Target, a PAAR domain-containing protein from Gammaproteobacteria: MRTIIQGKKVILVGDTTTTGGKVLSGSPLANQTQALARKGDPVFCPACKATGMISEGSTLANIAGVEIALEGHKVTCGCPDGCKLVASA

Starting antibody Fv: VH: QVQLVQSGAEVKKPGASVKVSCKASGYTFTNYEIHWVRQAPGQGLEWVGWIHPKDGVAFYAQKFRGRVTMTRDTSISTAYMELSRLRSDDTAVYYCARGPVRGLEDLTGFDPWGRGTLVTVSS VL: QAVLTQPPSVSGAPGQRVTISCTGSSSNDFEEVDVHWYQQLPGTAPKLLIYENNKRPSGVPDRFSGSKSGTSASLAITGLQAEDEADYYCQSNVITSPSTVFGGGTQLTVL

The predicted pose of the binder on its target:
């Protein structure tokens, strides 16, 4: 089951974005089946054909001092309107 | 016309810092990444990093992390690259270039480029 | 680690066709990104020559063309002219990080 922090689902490797992007990596420490994404983790953006990074994170929860990424958090990429993280399930 | 105008040449001593400016005109500055690329004399192009002007988020090539800072001022459509603790092998022409955006402009790749800023590091 | 490999130099006579290769380190990653090509005339800034593998910006003659397949991209120049003597760079984004990379460059000599 997906952990909820501050009323939002955590983001895992393989989750998407509002522009159809894909979260590429994360920390293995919090989820035994899939790595958990944090601020700074890479996200491939098919609209830009480029990799951006998660630029927002939880103010309350971190792993090894790095903020945990949540659904709706911002990804900085080459798209002019940017994109937001989507928890797939 | 879309332009990137860079600041003039700089001569610095080892250990100093340099800050190069890149003023954009002719397009929506906040929609495009600005990339910095350097070229040492007689050498190829070396990517330094990018900044996204909308939110000021930057990413640096590993070789430069800890020594480079990229910033911008959206009120004057200007990006900056500051390189600290300069060494003689930092002597290069430093280019800014507008990064690709799909969806607003069909043209992708780095276009346009600034004319470059020569930074010379010598004793 | 994304690396783009180009031959250091190529040459051709006026009117001939030359090609410049750009080889990526992984076909899976390379297929996911576009390759762009830049021409750098002596003493000038690079200029975008080909974008998105095979597209020409306005003002680039159609004797310049690009292609991409698997881990390899190619720039072709037909009807070679003296003014084509320049350095040529390929560039692509990296899938696994927010990085981009240039090839080492190819010096074209027109004989």
């Amino acid at each position: 089951m997906r952990t909820i922090i501050q009323g939002k689902k955590v983001i895992l490797v393989g989750d998407t974005t509002t522009t159809g992007g894909k979260v590429l990596s994360g920390s293995p420490l919090a989820n035994q089946t899939q790595a958990l994404a944090r601020k700074g983790d890479p996200v491939f953006c098919p609209a830009c054909k480029a990799t951006g990074m998660i630029s927002e994170g939880s103010t309350l929860a971190n792993i090894a001092g790095v903020e945990i990424a949540l659904e709706g958090h911002k990804v900085t990429c080459g798209c002019p309107d940017g994109c937001k993280l989507v928890a797939s399930a | 016309q879309v332009q990137l105008v860079q600041s003039g040449a700089e001569v610095k001593k080892p250990g100093a810092s340099v800050k190069v400016s890149c003023k954009a005109s002719g397009y929506t500055f906040t929609n495009y990444e600005i990339h910095w690329v350097r070229q040492a004399p007689g050498q190829g192009l070396e990517w330094v990093g990018w900044i996204h002007p909308k939110d000021g988020v930057a990413f640096y090539a590993q070789k430069f992390r800890g020594r480079v800072t990229m910033t911008r001022d959206t009120s004057i459509s200007t990006a900056y690259m500051e390189l600290s603790r300069l060494r003689s092998d930092d002597t290069a022409v430093y280019y800014c270039a507008r990064g690709p955006v799909r969806g607003l402009e069909d043209l992708t790749g780095f276009d346009p480029w600034g004319r470059g800023t020569l930074v010379t590091v010598s004793s | 680690q994304a690396v783009l490999t180009q031959p250091p130099s190529v040459s051709g006579a006026p009117g001939q066709r030359v090609t410049i290769s750009c080889t990526g380190s992984s076909s899976n990653d390379f297929e996911e990104v576009d390759v762009h090509w830049y021409q750098q005339l002596p003493g000038t800034a690079p200029k975008l020559l080909i974008y998105e593998n095979n597209k020409r910006p306005s003002g680039v003659p159609d004797r310049f063309s690009g292609s991409k397949s698997g881990t390899s991209a190619s720039l072709a120049i037909t009807g070679l002219q003296a003014e084509d003597e320049a350095d040529y760079y390929c560039q692509s984004n990296v899938i696994t990080s927010p990085s981009t990379v240039f090839g080492g460059g190819t010096q074209l000599t027109v004989l």

Binder residues carry the prefix HC (heavy chain) or LC (light chain), and residues without one belong to the target. Numbering is sequential along each chain. All structures and binding outcomes here are computed predictions, with no measurement behind them.

The site combines target strands with the loop from C77 to D81. In CDR-H2, HC W50, HC H52 and HC V57 gather around T76, while HC K54 and HC D55 form salt bridges with D81 and K74, respectively. CDR-H1 and CDR-H3 rest against P80, and CDR-H3 also reaches A47. The light chain covers K49 to M53, mostly through CDR-L3, with a salt bridge from LC D34 to K49. Each candidate is built on the template, meaning the best design so far, and compared with it.

The first candidate makes the change HC R102N in CDR-H3, where the arginine lies against A47. The variant is predicted to bind about as strongly, and the template stays. The asparagine touches A47, C48 and C79, and its backbone hydrogen-bonds to that of G78. These contacts may simply offset whatever the longer, charged side chain provides.

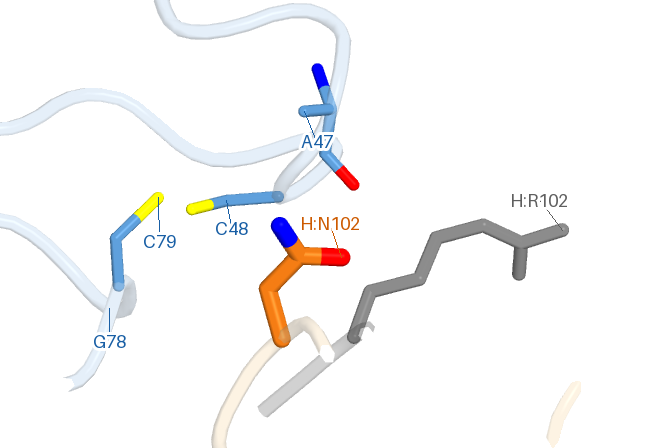
HC R102N beside A47, C48, G78 and C79, with the old side chain in gray, the new one in orange and target residues in blue. Here and below, any dashes link polar atoms that lie close in one sampled model; the text counts only contacts that most of the models share.

HC R102S comes paired with LC T96Y in CDR-L3. The arginine touches A47, while the threonine only grazes L24, P42 and T51. Following these changes, the modelled complex shows impaired binding. Neither new side chain can be placed reliably. Serine may be too small to stand in for arginine, but this candidate cannot separate the two changes.

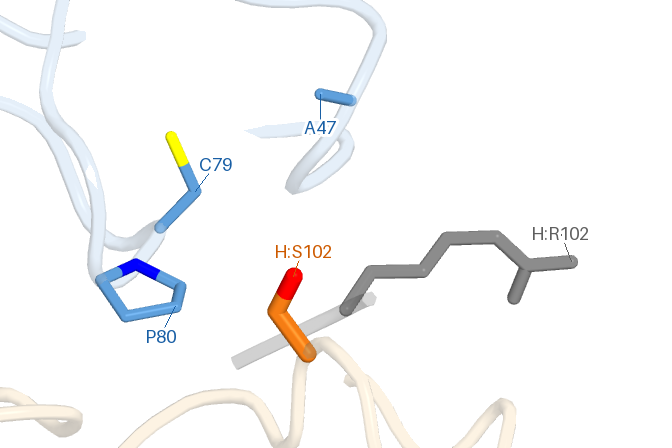
HC R102S with A47, C79 and P80.

LC P98H replaces a CDR-L3 proline that sits on T51, G52 and M53. Under this change, predicted binding to the target is far worse. No dependable pose emerges for the histidine. Proline probably suits this spot because it stiffens the loop and fits closely against a strand where G52 has no side chain.

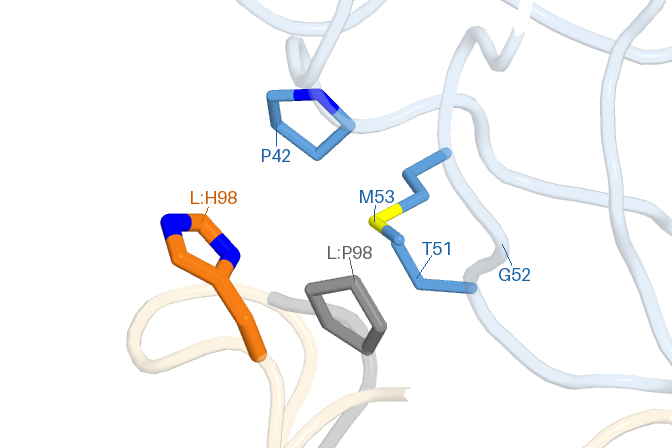
LC P98H laid onto the earlier design's pose, with P42, T51, G52 and M53.

LC T96R changes only the threonine that brushes L24, P42 and T51. Grafting it onto the template improves the predicted grip on the target, and this candidate becomes the template. The arginine itself merely skims P42. Elsewhere, HC H52 gains a hydrogen bond to the C79 backbone and contact with P80, and HC F59 meets M53, while LC D34 and LC N93 lose their packing against K49 and A50, respectively. The benefit seems indirect, perhaps a small shift in how the Fv sits.

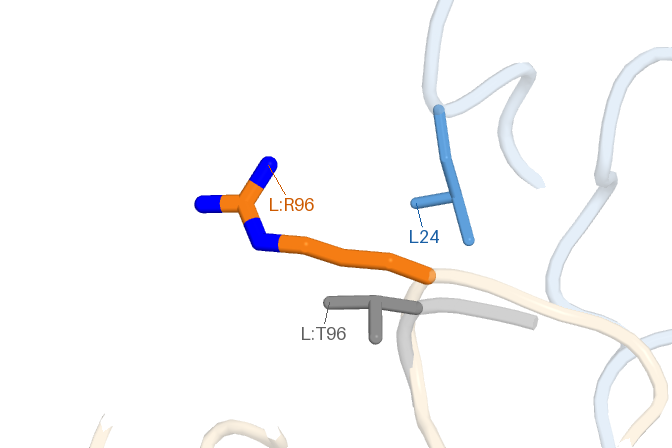
LC T96R with L24.

HC H52N alters the CDR-H2 histidine that now touches T76 and P80 and hydrogen-bonds to the backbone at C77 and C79. With this change present, the binder's hold is expected to loosen sharply. The asparagine's placement is uncertain. It can form hydrogen bonds too, but probably lacks the reach and ring surface to span the strand and the loop.

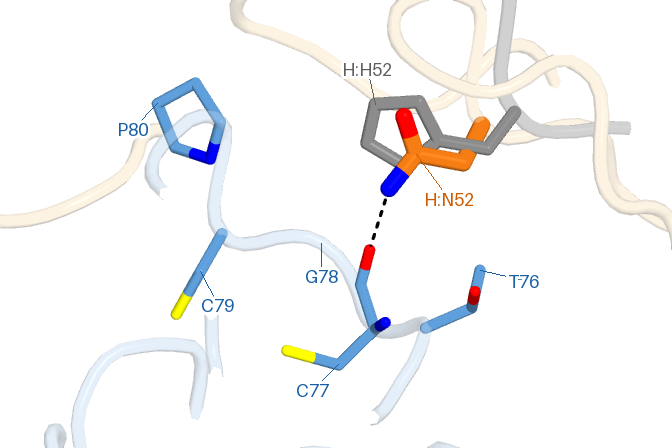
HC H52N with the target stretch from T76 to P80.

LC R96Y swaps the arginine at the edge of P42 for an aromatic residue. The variant is predicted to bind about as strongly, so arginine stays. The tyrosine leans on L24. Since such different side chains fare alike, positive charge is unlikely to be essential here, and their larger size relative to threonine may matter more. This also casts suspicion on HC R102S in the earlier pair.

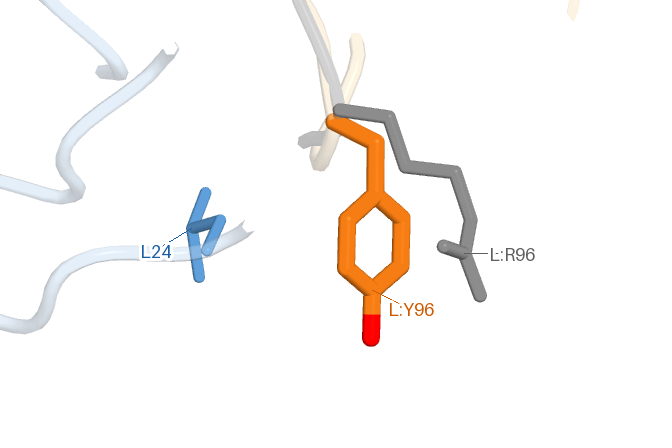
LC R96Y with L24.

HC V101T puts a hydroxyl on a CDR-H3 residue that touches P80 in the starting design but has no stable target contact in the template. Following the change, the complex shows improved computed binding, and the threonine is carried forward. It makes no lasting contact either. However, HC K54 now rests on P80 and hydrogen-bonds to its backbone, while HC R102 comes near the similarly charged K49. An adjustment of the loop is plausible, though the threonine's own contacts do not explain the gain.

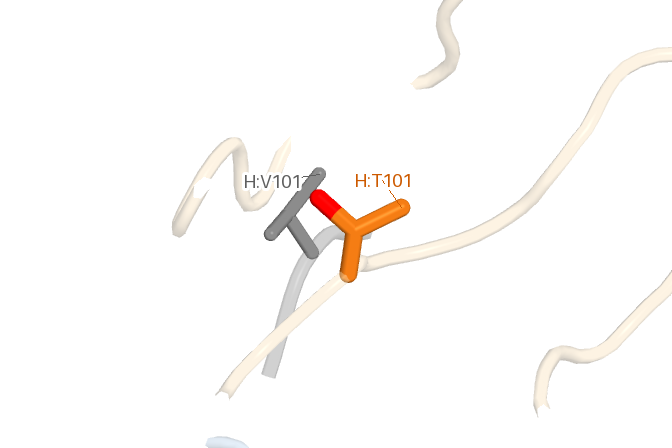
HC V101T, with no target residue close enough to be drawn.

HC F59L removes the CDR-H2 aromatic ring that lies against M53. Under this change, modelled binding is much worse. The leucine cannot be positioned with confidence. Methionine packs well against aromatic faces, and a shorter, branched side chain probably cannot supply that fit, hydrophobic though it is.

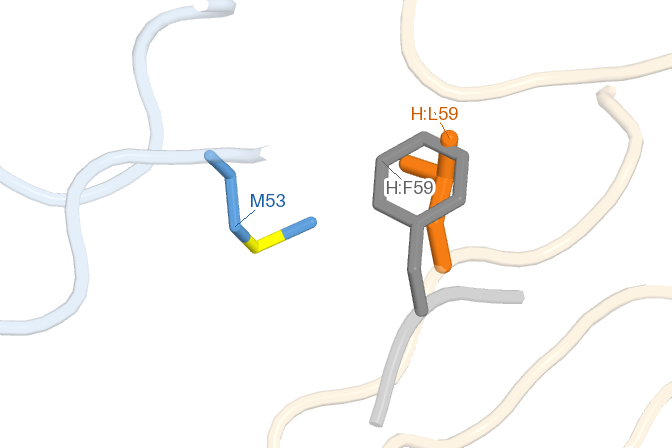
HC F59L with M53.

HC R102D reverses the charge of a residue that now contacts A47, C48 and K49 and hydrogen-bonds to the A47 backbone. Grafting it onto the template greatly loosens the predicted grip. No trustworthy pose results, although an acid near K49 looks attractive on paper. The similarly sized asparagine is tolerated on the starting design, so the negative charge is the likelier problem, perhaps because it lies near backbone carbonyls or D81.

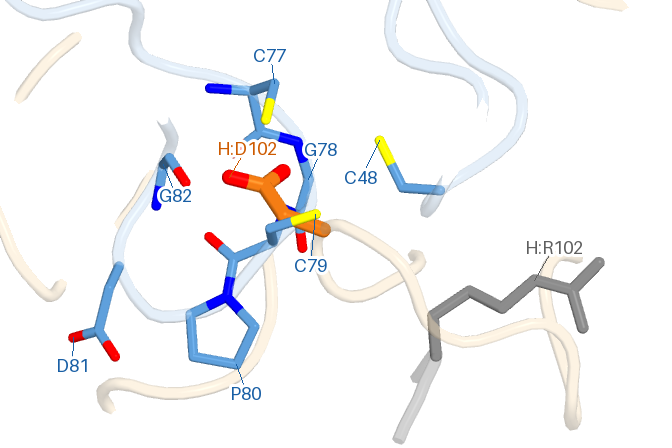
HC R102D laid onto the earlier design's pose, with C48 and the stretch from C77 to G82.

The next candidate combines HC E33Q in CDR-H1 with LC V33I in CDR-L1. The glutamate touches G78 and hydrogen-bonds to its backbone, while the valine has no consistent partner on the target. Provided both changes are present, the binder's hold is expected to tighten, and both enter the template. The glutamine stays against G78 but bonds to the C77 backbone, and the isoleucine makes no stable contact. HC T101 gains a hydrogen bond to the G78 backbone, HC R102 parts from K49, and HC K54 loses its packing on P80. A neutral amide can donate a hydrogen bond and may suit this loop better than an acid, but neither change is tested alone.

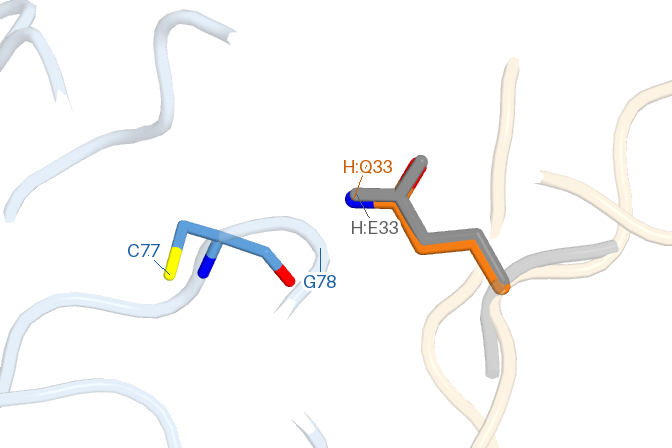
HC E33Q with C77 and G78.

LC E32Y replaces a CDR-L1 glutamate that has no regular contact with the target. The variant is predicted to bind about as strongly and is not kept. The tyrosine finds no partner either, which suggests that this position lies outside the working interface.

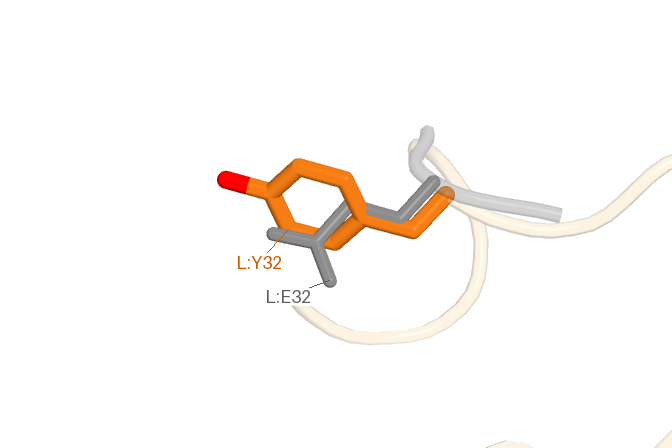
LC E32Y, with no target residue near enough to be drawn.

HC T101R puts a long, charged side chain in place of the threonine bonded to the G78 backbone. Following this change, the modelled complex shows essentially unchanged binding, and threonine stays. The arginine has no persistent contact, and HC K54 loses its hydrogen bond to P80. Neither bond appears indispensable, and the contacts leave open why both polar residues serve here.

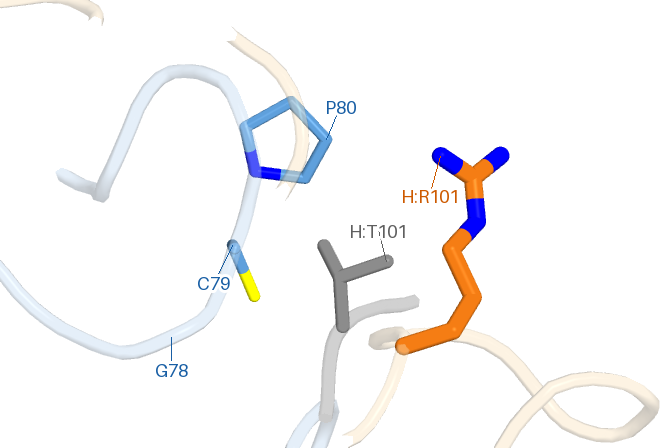
HC T101R with G78, C79 and P80.

LC P98Y substitutes a large aromatic residue for the proline, which in this template rests on T51 and G52. Under this change, computed binding is far worse. The tyrosine reaches L24, P42 and V43 and hydrogen-bonds to the L24 backbone. HC Q33 trades its backbone bond at C77 for one at T51, HC W50 picks up T51, and HC H52 lets go of C79 and P80. As may also happen with histidine, the bulkier ring seems to displace the binder, and its new contacts do not make up for that.

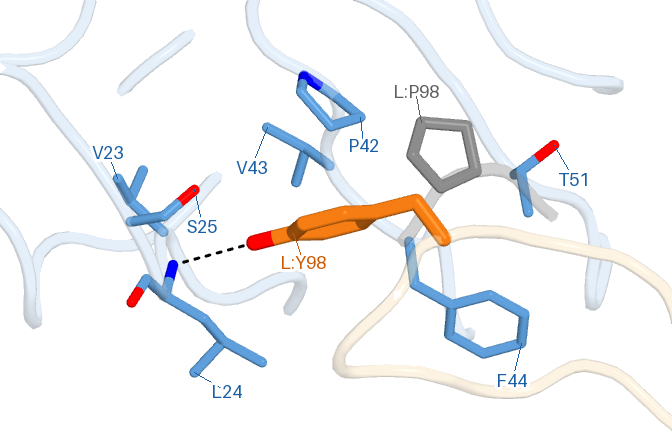
LC P98Y with the old binder laid onto the new pose, showing target residues including L24, P42, V43 and T51.

LC N93D turns the CDR-L3 amide that hydrogen-bonds to the K49 backbone into an acid. Grafting it onto the template loosens the predicted grip. The aspartate makes only glancing contact with K49, A50 and T51, and the bond from HC K54 to P80 also goes. The position probably needs a hydrogen-bond donor, which a charged aspartate side chain cannot be, even with a lysine nearby to attract it.

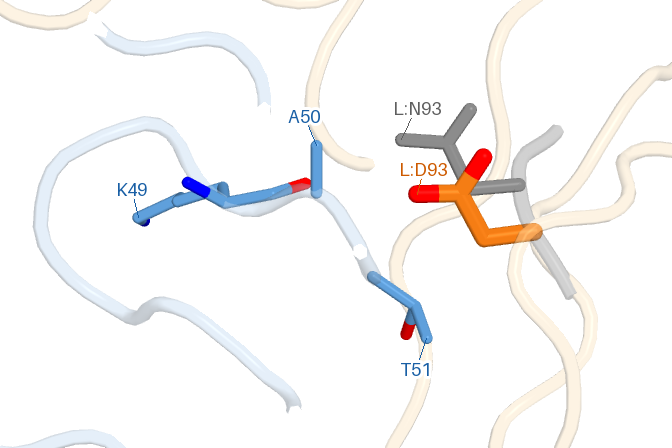
LC N93D with K49, A50 and T51.

HC N31S shortens a CDR-H1 residue that lies against P80. With this change present, the binder's hold is expected to stay about the same, and the template keeps asparagine. Serine still touches P80, though HC K54 loses its backbone bond there. The contact apparently does not depend on the amide.

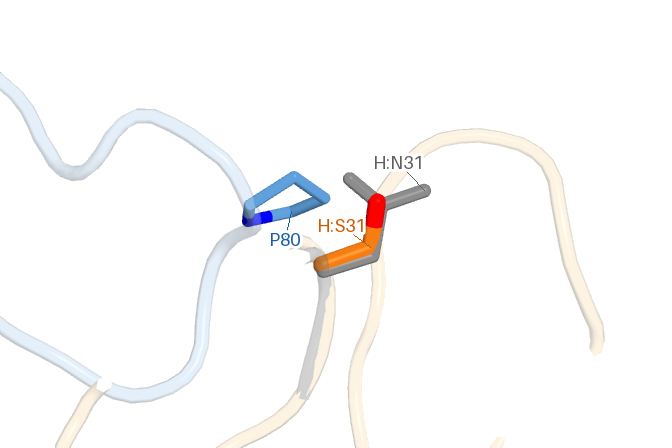
HC N31S with P80.

HC W50L exchanges the CDR-H2 tryptophan resting on T76 for a smaller hydrophobic residue. The variant is predicted to bind far less strongly and is set aside. Leucine keeps no stable contact with the target. HC H52 shifts from C79 and P80 to C77, HC Q33 loses its bond to C77, and HC V57 meets M53. The broad indole probably acts as a support that keeps its neighbours aligned with the target loop.

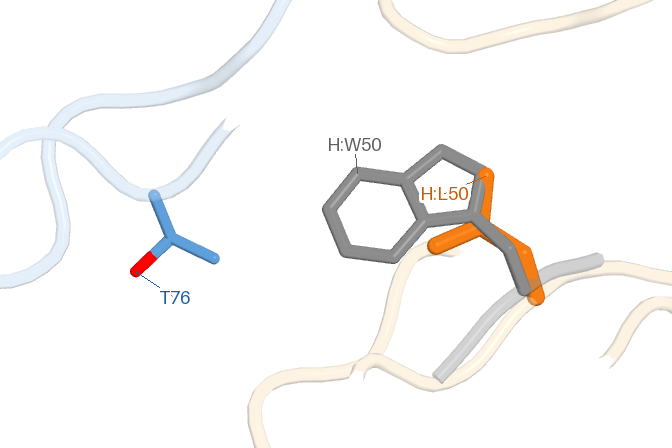
HC W50L with T76.

The best design carries HC E33Q, HC V101T, LC V33I and LC T96R. Its predicted binding is far better than that of the starting design, and its interface is modelled with confidence.

Final design: VH: QVQLVQSGAEVKKPGASVKVSCKASGYTFTNYQIHWVRQAPGQGLEWVGWIHPKDGVAFYAQKFRGRVTMTRDTSISTAYMELSRLRSDDTAVYYCARGPTRGLEDLTGFDPWGRGTLVTVSS VL: QAVLTQPPSVSGAPGQRVTISCTGSSSNDFEEIDVHWYQQLPGTAPKLLIYENNKRPSGVPDRFSGSKSGTSASLAITGLQAEDEADYYCQSNVIRSPSTVFGGGTQLTVL

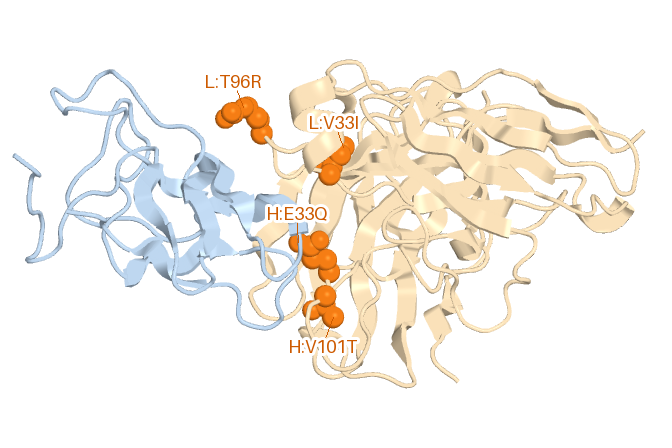
The whole final complex, with the target in pale blue, the binder in pale orange and the side chains that differ from the start as orange spheres.

The predictions favor a binder that fits closely over T76 and the T51 to M53 strand while offering hydrogen bonds to exposed target backbone. The positions that appear to carry the interface are HC W50, a broad aromatic on T76; HC H52, a polar ring linking T76 to C79 and P80; HC F59, an aromatic on M53; and LC P98, a compact, rigid residue over T51 and G52. Every replacement tried at these positions brings a large predicted loss. The salt bridges from HC K54 to D81, HC D55 to K74 and LC D34 to K49 are present in both the starting and final designs, as is the backbone bond from LC I95 to T51, but none is tested directly.

Near the target backbone, the predictions favor neutral polar side chains: asparagine at LC 93, threonine over valine at HC 101, where arginine also serves, and glutamine at HC 33, though its evidence is shared with LC V33I. LC 96 does better with a large residue, either arginine or tyrosine, and HC 102 accepts arginine or asparagine. HC 31 and LC 32 tolerate the changes tried. The changes to avoid are shrinking the CDR-H2 rings, adding bulk at LC 98, placing an acid at HC 102 or LC 93 merely because K49 is close, and probably cutting HC 102 down to serine.